# Editing a minibinder against a thiol-disulfide isomerase/thioredoxin

The target is a thiol-disulfide isomerase/thioredoxin from Alphaproteobacteria.

Target sequence: MDRRTLLLAAATAPWAGAASAFGRPAGPEAVAEALARGDTVLVDFWASWCSTCRSQSRTMEELTAANPAYEGAITFIQVDWDQHGDSDLARRLNVPRRSTLVALKGDQEIGRVIAGTGTSQIQGLLDAALAASAD

Starting binder: SLEEEIQRLARYMTDWFINNGYKPFDGFTEAVAKLVRRLAENGVSVSELKRIFLDTVKNNPGASQDDLMEIFRDASKERVKELRRAAQ

Co-folded model of the target and the binder:
């Protein structure tokens, strides 16, 4: 009885870290464009290697799956901290570190979470952003 | 190739964390490779990045995985700045 072993080369997927990320990967210009459109924006300053950031993203995935109103009302933008941590956007918002979530509409900051991974804390931010989106 | 060197260092770093009592998440090697690739593309050799990593873990016993990665990243970014100044 012949057995054929199919060797699947373990292709290193260039997106493996992105599969665990939440939100649309983009730069600071995308944030400015979304705000100019009138969106309520949640900006996630994250890094691929950051365990705290992954915990925040998983919590946001769970919350948005449980309540579709969040994704309907909030534009989620992921800003790479390694690339953009020194950007004008990060400086103007006084972002102190990766794992910072900032909710924005117009010229106003609605709220932020710095390094927090708690479901109630993150849900509070999403709820505030949802309320702001309704005008 | 440069990409093979990047992947080898990312696996080396992941294995180092595992062997030293940390629990890196699934996909950590790919996440580290993303950072290493960015640094290498900005002119820091992979062998020098390995040396920076080894210095980082030697000089910061007891630090968390996220802290060690941040220190490594910051030291590597400082090296990028030094190389750019030397090339100007």
């Amino acid at each position: 009885m012949d057995r054929r072993t199919l060797l699947l080369a373990a292709a290193t997927a260039p997106w493996a870290g992105a599969a665990s990320a939440f939100g649309r990967p983009a730069g600071p210009e995308a944030v400015a464009e979304a705000l100019a459109r009138g969106d309520t924006v949640l900006v996630d300053f994250w890094a691929s290697w950051c365990s705290t950031c992954r915990s925040q993203s998983r919590t946001m995935e769970e919350l948005t799956a449980a309540n579709p109103a969040y994704e309907g009302a909030i534009t989620f933008i992921q800003v790479d901290w390694d690339q953009h941590g020194d950007s004008d956007l990060a400086r103007r918002l006084n972002v102190p570190r990766r794992s910072t979530l900032v909710a924005l509409k117009g010229d106003q900051e609605i709220g932020r979470v710095i390094a927090g991974t708690g479901t109630s804390q993150i849900q509070g931010l999403l709820d505030a952003a949802l309320a702001a989106s309704a005008d | 190739s440069l990409e093979e060197e990047i992947q080898r260092l990312a696996r080396y770093m992941t294995d180092w964390f595992i062997n030293n009592g940390y629990k890196p998440f699934d996909g950590f090697t790919e996440a580290v490779a993303k950072l290493v690739r960015r640094l290498a593309e900005n002119g820091v050799s992979v062998s020098e990045l390995k040396r920076i990593f080894l210095d980082t873990v030697k000089n910061n016993p007891g630090a968390s995985q996220d802290d060690l990665m941040e220190i490594f990243r910051d030291a590597s970014k400082e090296r990028v700045k030094e190389l750019r100044r030397a090339a100007q």

All structures here are computed, so every effect on binding is a prediction rather than a measurement.

## 1. D74R

D74R, in the binder's fourth helix, is predicted to improve binding. The aspartate has no lasting partner on the target, and the arginine only grazes target P96. Nearby, binder E70 and R73 pick up contacts with target W81, while binder A31 meets target W49. The benefit may therefore come through better seating of other residues. This candidate becomes the working design.

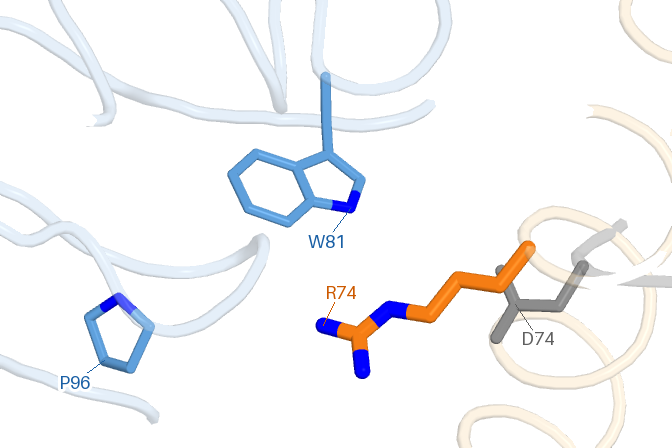
D74R with target W81 and P96, showing the old side chain in gray, the new one in orange and target residues in blue. In every panel, a dashed line is a polar contact in that particular model; the description keeps to bonds found in a majority of the models.

## 2. K34L

In helix 2, K34L is predicted to be harmless, though no help. The lysine's salt bridge to target D80 gives way to a glancing contact with target S48, and binder K77 loses its bridge to target D86. Apparently neither ion pair is essential, as is common for charges that water can reach. The working design keeps K34.

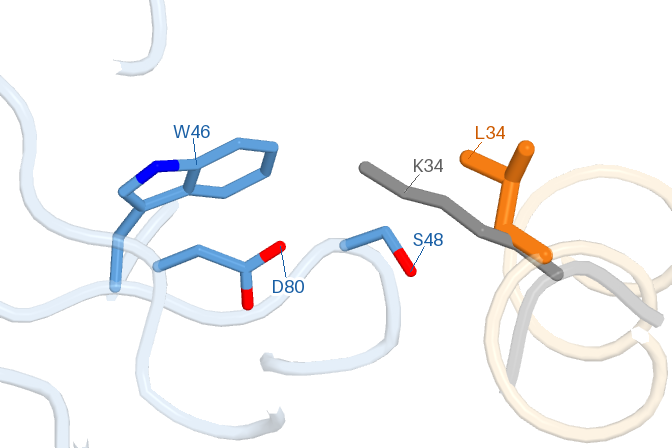
K34L with target W46, S48 and D80.

## 3. E70Q

With E70Q in helix 4, the modelled interaction gets much weaker. The glutamate hydrogen-bonds to target W81 and forms a salt bridge with target R98. Glutamine still lies against R98 but makes neither polar interaction. Since the two side chains are nearly the same size, the carboxylate is probably what matters. E70 stays.

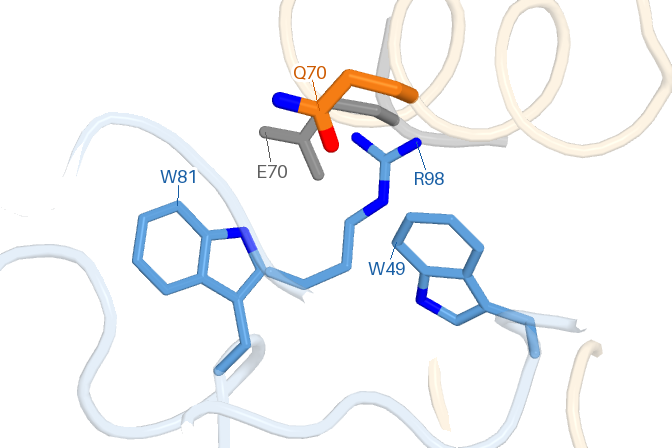
E70Q alongside target W49, W81 and R98.

## 4. N19D

N19D, in helix 1, brings a large predicted loss and is set aside. Neither side chain holds a contact with the target, so the interface offers no explanation. The added charge might disturb the binder itself, but that is conjecture.

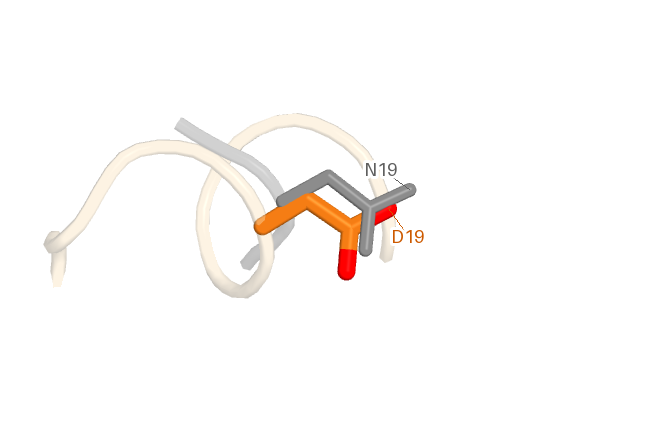
N19D, with no target residue near enough to draw.

## 5. K34Y

K34Y is expected to hurt binding. Tyrosine replaces the salt bridge to target D80 with a hydrogen bond and leans against target W15 and A16. Losing the bridge is unlikely to be the whole reason, because leucine gives it up at no apparent cost. Perhaps the bulky ring is awkward to accommodate here. The lysine remains.

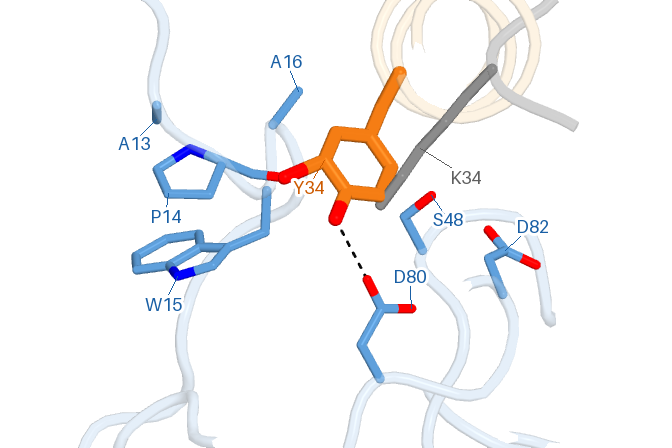
K34Y among target residues including W15, A16, S48 and D80.

## 6. A31N

A31N, in helix 2, is predicted to impair binding. Alanine nestles against target S48 and W49 and hydrogen-bonds to S48 through its own backbone. Asparagine bonds instead to the backbone of S48 and loses touch with W49, while binder K34 parts from target D80. The larger side chain plausibly upsets a close approach between the chains, and it is not kept.

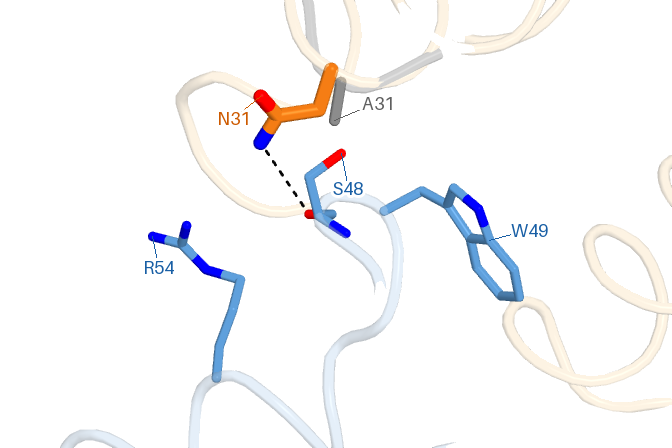
A31N with target S48, W49 and R54.

## 7. D66M

D66M, in helix 4, is predicted to be very harmful. The aspartate sits against target C50 and S51 and hydrogen-bonds to the backbone of target S51 and T52, as well as the T52 side chain. These residues begin a helix, where exposed backbone amides typically welcome a carboxylate. Methionine touches target W49, C50 and S51 but makes none of those bonds, which likely explains the loss. Binder D67 also loses its salt bridge to target R98. The working design retains D66.

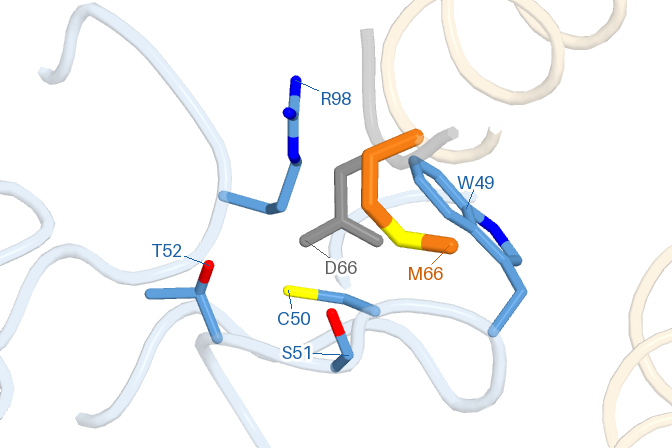
D66M beside target W49, C50, S51, T52 and R98.

## 8. R73P

R73P makes the modelled interaction far weaker. From helix 4, the arginine lies along target W81 and D82 and pairs with the D82 charge. Proline scarcely reaches D82, and the backbone hydrogen bond from binder A31 to target S48 disappears too. Proline also lacks the amide hydrogen a helix relies on, so distortion may add to the damage. The edit is dropped.

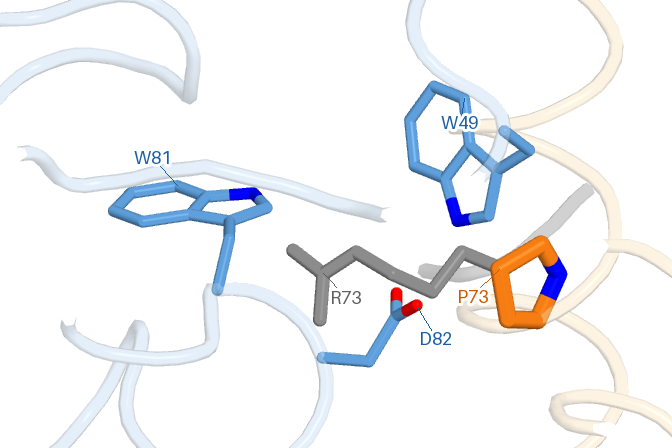
R73P with target W49, W81 and D82.

## 9. R38L

R38L, in helix 2, gives a predicted gain. The arginine forms a salt bridge with target D80, whereas leucine rests against target D82. Binder R73 loses its bridge to D82 as well, yet the balance is favorable. A compact, helix-friendly side chain may serve better here than a flexible charge that must shed water to pair. L38 joins R74 in the working design.

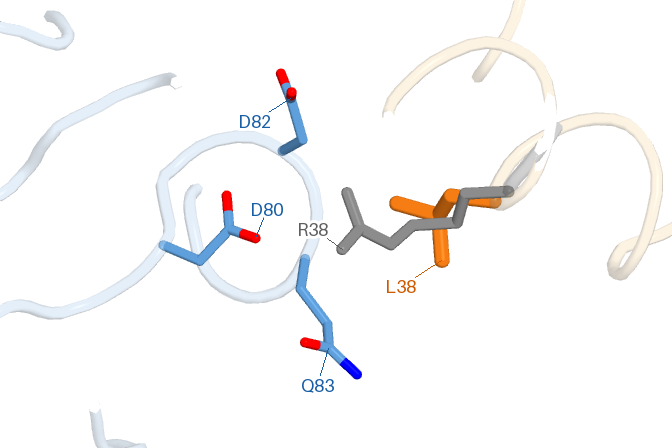
R38L near target D80, D82 and Q83.

## 10. L35K

A turn earlier in the same helix, L35K is expected to hurt badly. Leucine spans target W49 and D82. Lysine gains a salt bridge to D82 but leaves the tryptophan, and its neighbors suffer: binder A31 loses its hydrogen bond to target S48, binder K34 its bridge to target D80, and binder L38 its contact with D82. Nonpolar contact with W49 seems to help seat this whole stretch. L35 stays.

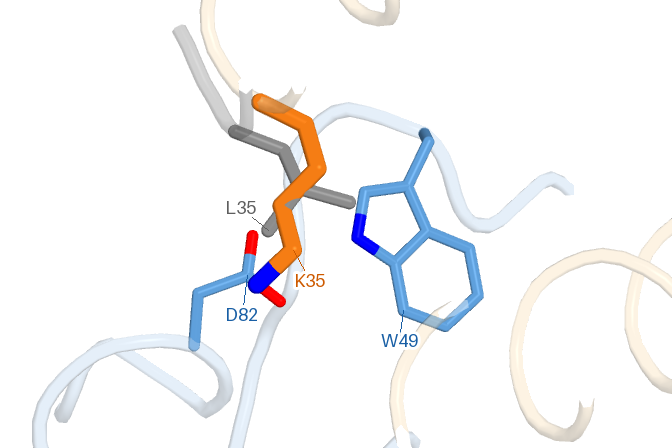
L35K with target W49 and D82.

## 11. N59D and R74K

Together, N59D in helix 3 and R74K in helix 4 leave predicted binding essentially unchanged. Neither position engages the target consistently in this comparison, before or after editing. That fits the idea that position 74 needs no arginine-specific contact, although the pair could hide offsetting effects. Neither edit is carried forward.

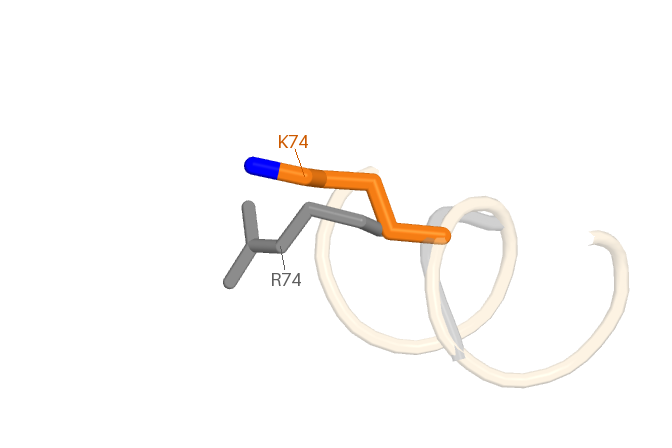
R74K, with no target residue close enough to show.

## 12. A31G and A63Y

The candidate combining A31G in helix 2 with A63Y in a loop is predicted to improve binding. Glycine gives up alanine's side-chain contacts but preserves the backbone hydrogen bond to target S48. Binder F25 now reaches target C50 and S51, and binder R73 regains its salt bridge with target D82. Position 63 has no persistent target contact as either residue. Removing the methyl group might let the binder settle closer, but an indirect effect of the tyrosine cannot be excluded. Both edits enter the working design.

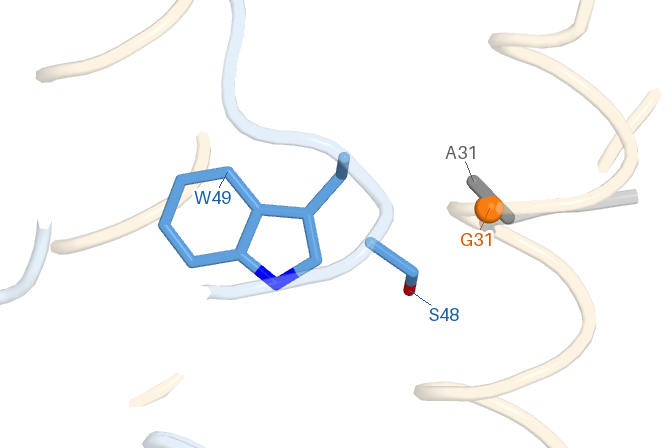
A31G next to target S48 and W49.

## 13. E70Y

The modelled interaction weakens with E70Y. Like glutamine, tyrosine stays against target R98 but forfeits both the salt bridge to it and the hydrogen bond to target W81. Binder D67 also loses its pairing with R98. The penalty is milder than for glutamine, possibly because a ring offers arginine a broad face, though the surrounding design differs too. E70 is retained.

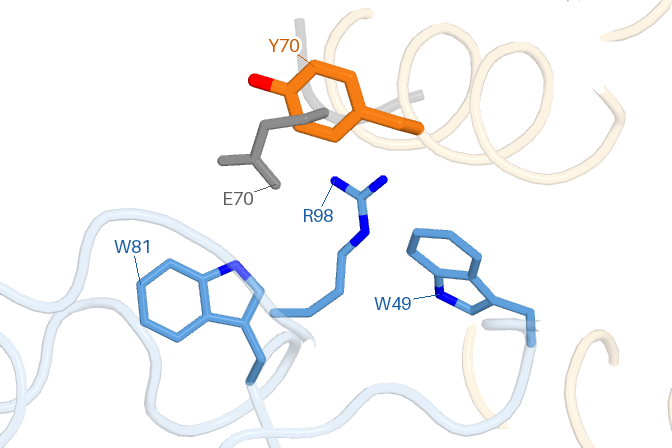
E70Y with target W49, W81 and R98.

## 14. D67Q and R73Y

D67Q and R73Y, both in helix 4, together produce a predicted loss. Glutamine lets go of target R98, the aspartate's salt-bridge partner. Tyrosine trades the arginine's bridge to target D82 for contact with target W49 and a hydrogen bond to the backbone of target W81, while binder E70 loses its own bond to W81. Either edit could be responsible, and neither is adopted.

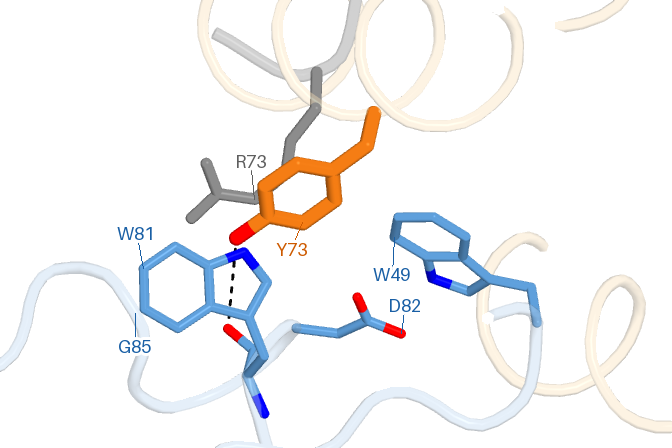
R73Y with target W49, W81, D82 and G85.

## 15. R73Y

On its own, R73Y is also predicted to be harmful. The ring again touches target W49, W81 and D82 and bonds to the W81 backbone, without the arginine's salt bridge. This edit thus suffices for a loss, while the effect of D67Q remains unresolved. Since the R38L candidate tolerates losing the same bridge, arginine's flexible shape or overall charge may matter more than that one pairing. R73 stays.

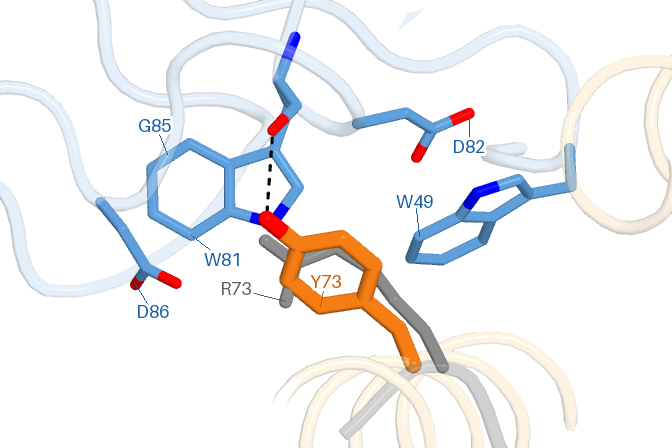
R73Y amid target W49, W81, D82, G85 and D86.

## 16. K34H and L35Y

Pairing K34H with L35Y in helix 2 is predicted to impair binding severely. Histidine stays beside target S48 but lacks the bridge to target D80, and tyrosine keeps leucine's partners, target W49 and D82. Meanwhile, binder L38 loses contact with D82 and binder R73 loses its bridge to it. Crowding by the rings is plausible, but their effects cannot be separated. The working design is unchanged.

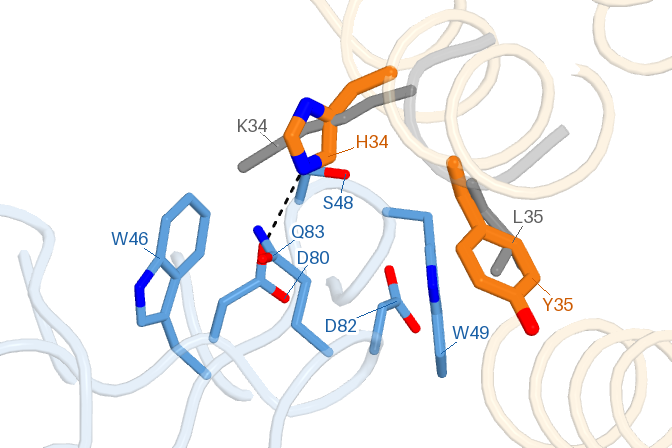
K34H and L35Y with target W46, S48, W49, D80, D82 and Q83.

## What the target wants from a binder

The best design overall carries A31G, R38L, A63Y and D74R. It is predicted to bind far better than the start, with a confidently modelled interface.

Final binder: SLEEEIQRLARYMTDWFINNGYKPFDGFTEGVAKLVRLLAENGVSVSELKRIFLDTVKNNPGYSQDDLMEIFRRASKERVKELRRAAQ

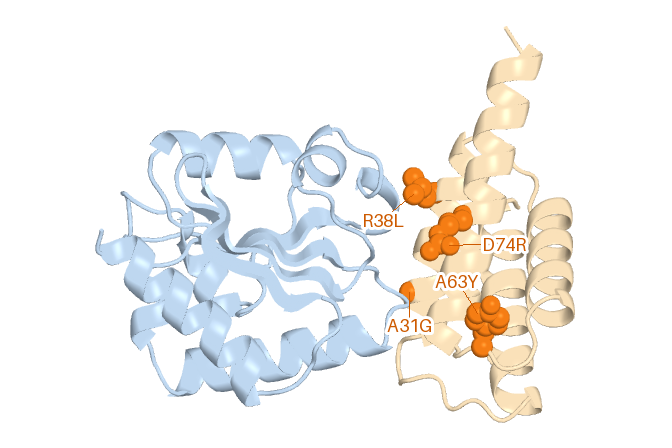
The final complex, with the target in pale blue, the binder in pale orange and side chains that differ from the start as orange spheres.

The predictions favor carboxylates on binder helix 4: D66 for the helix beginning at target S51 and T52, and E70 for target W81 and R98. Binder D67 also pairs with R98, though its contribution is not isolated. At binder position 73, facing target W81 and D82, arginine is preferred to tyrosine and especially proline. At 74, it does better than aspartate despite little direct contact.

Around target W49, the models place nonpolar binder side chains: F25, F28, L35 and M69, of which only L35 is probed. On binder helix 2, they favor leucine at 35 and 38 and a small residue at 31 whose backbone can bond to target S48, with glycine supported only in company with Y63. Binder position 34 accepts lysine or leucine more readily than tyrosine.

The predictions argue against neutralizing binder D66 or E70, putting lysine at 35 or aspartate at 19, and introducing rings at 34 and 35 together.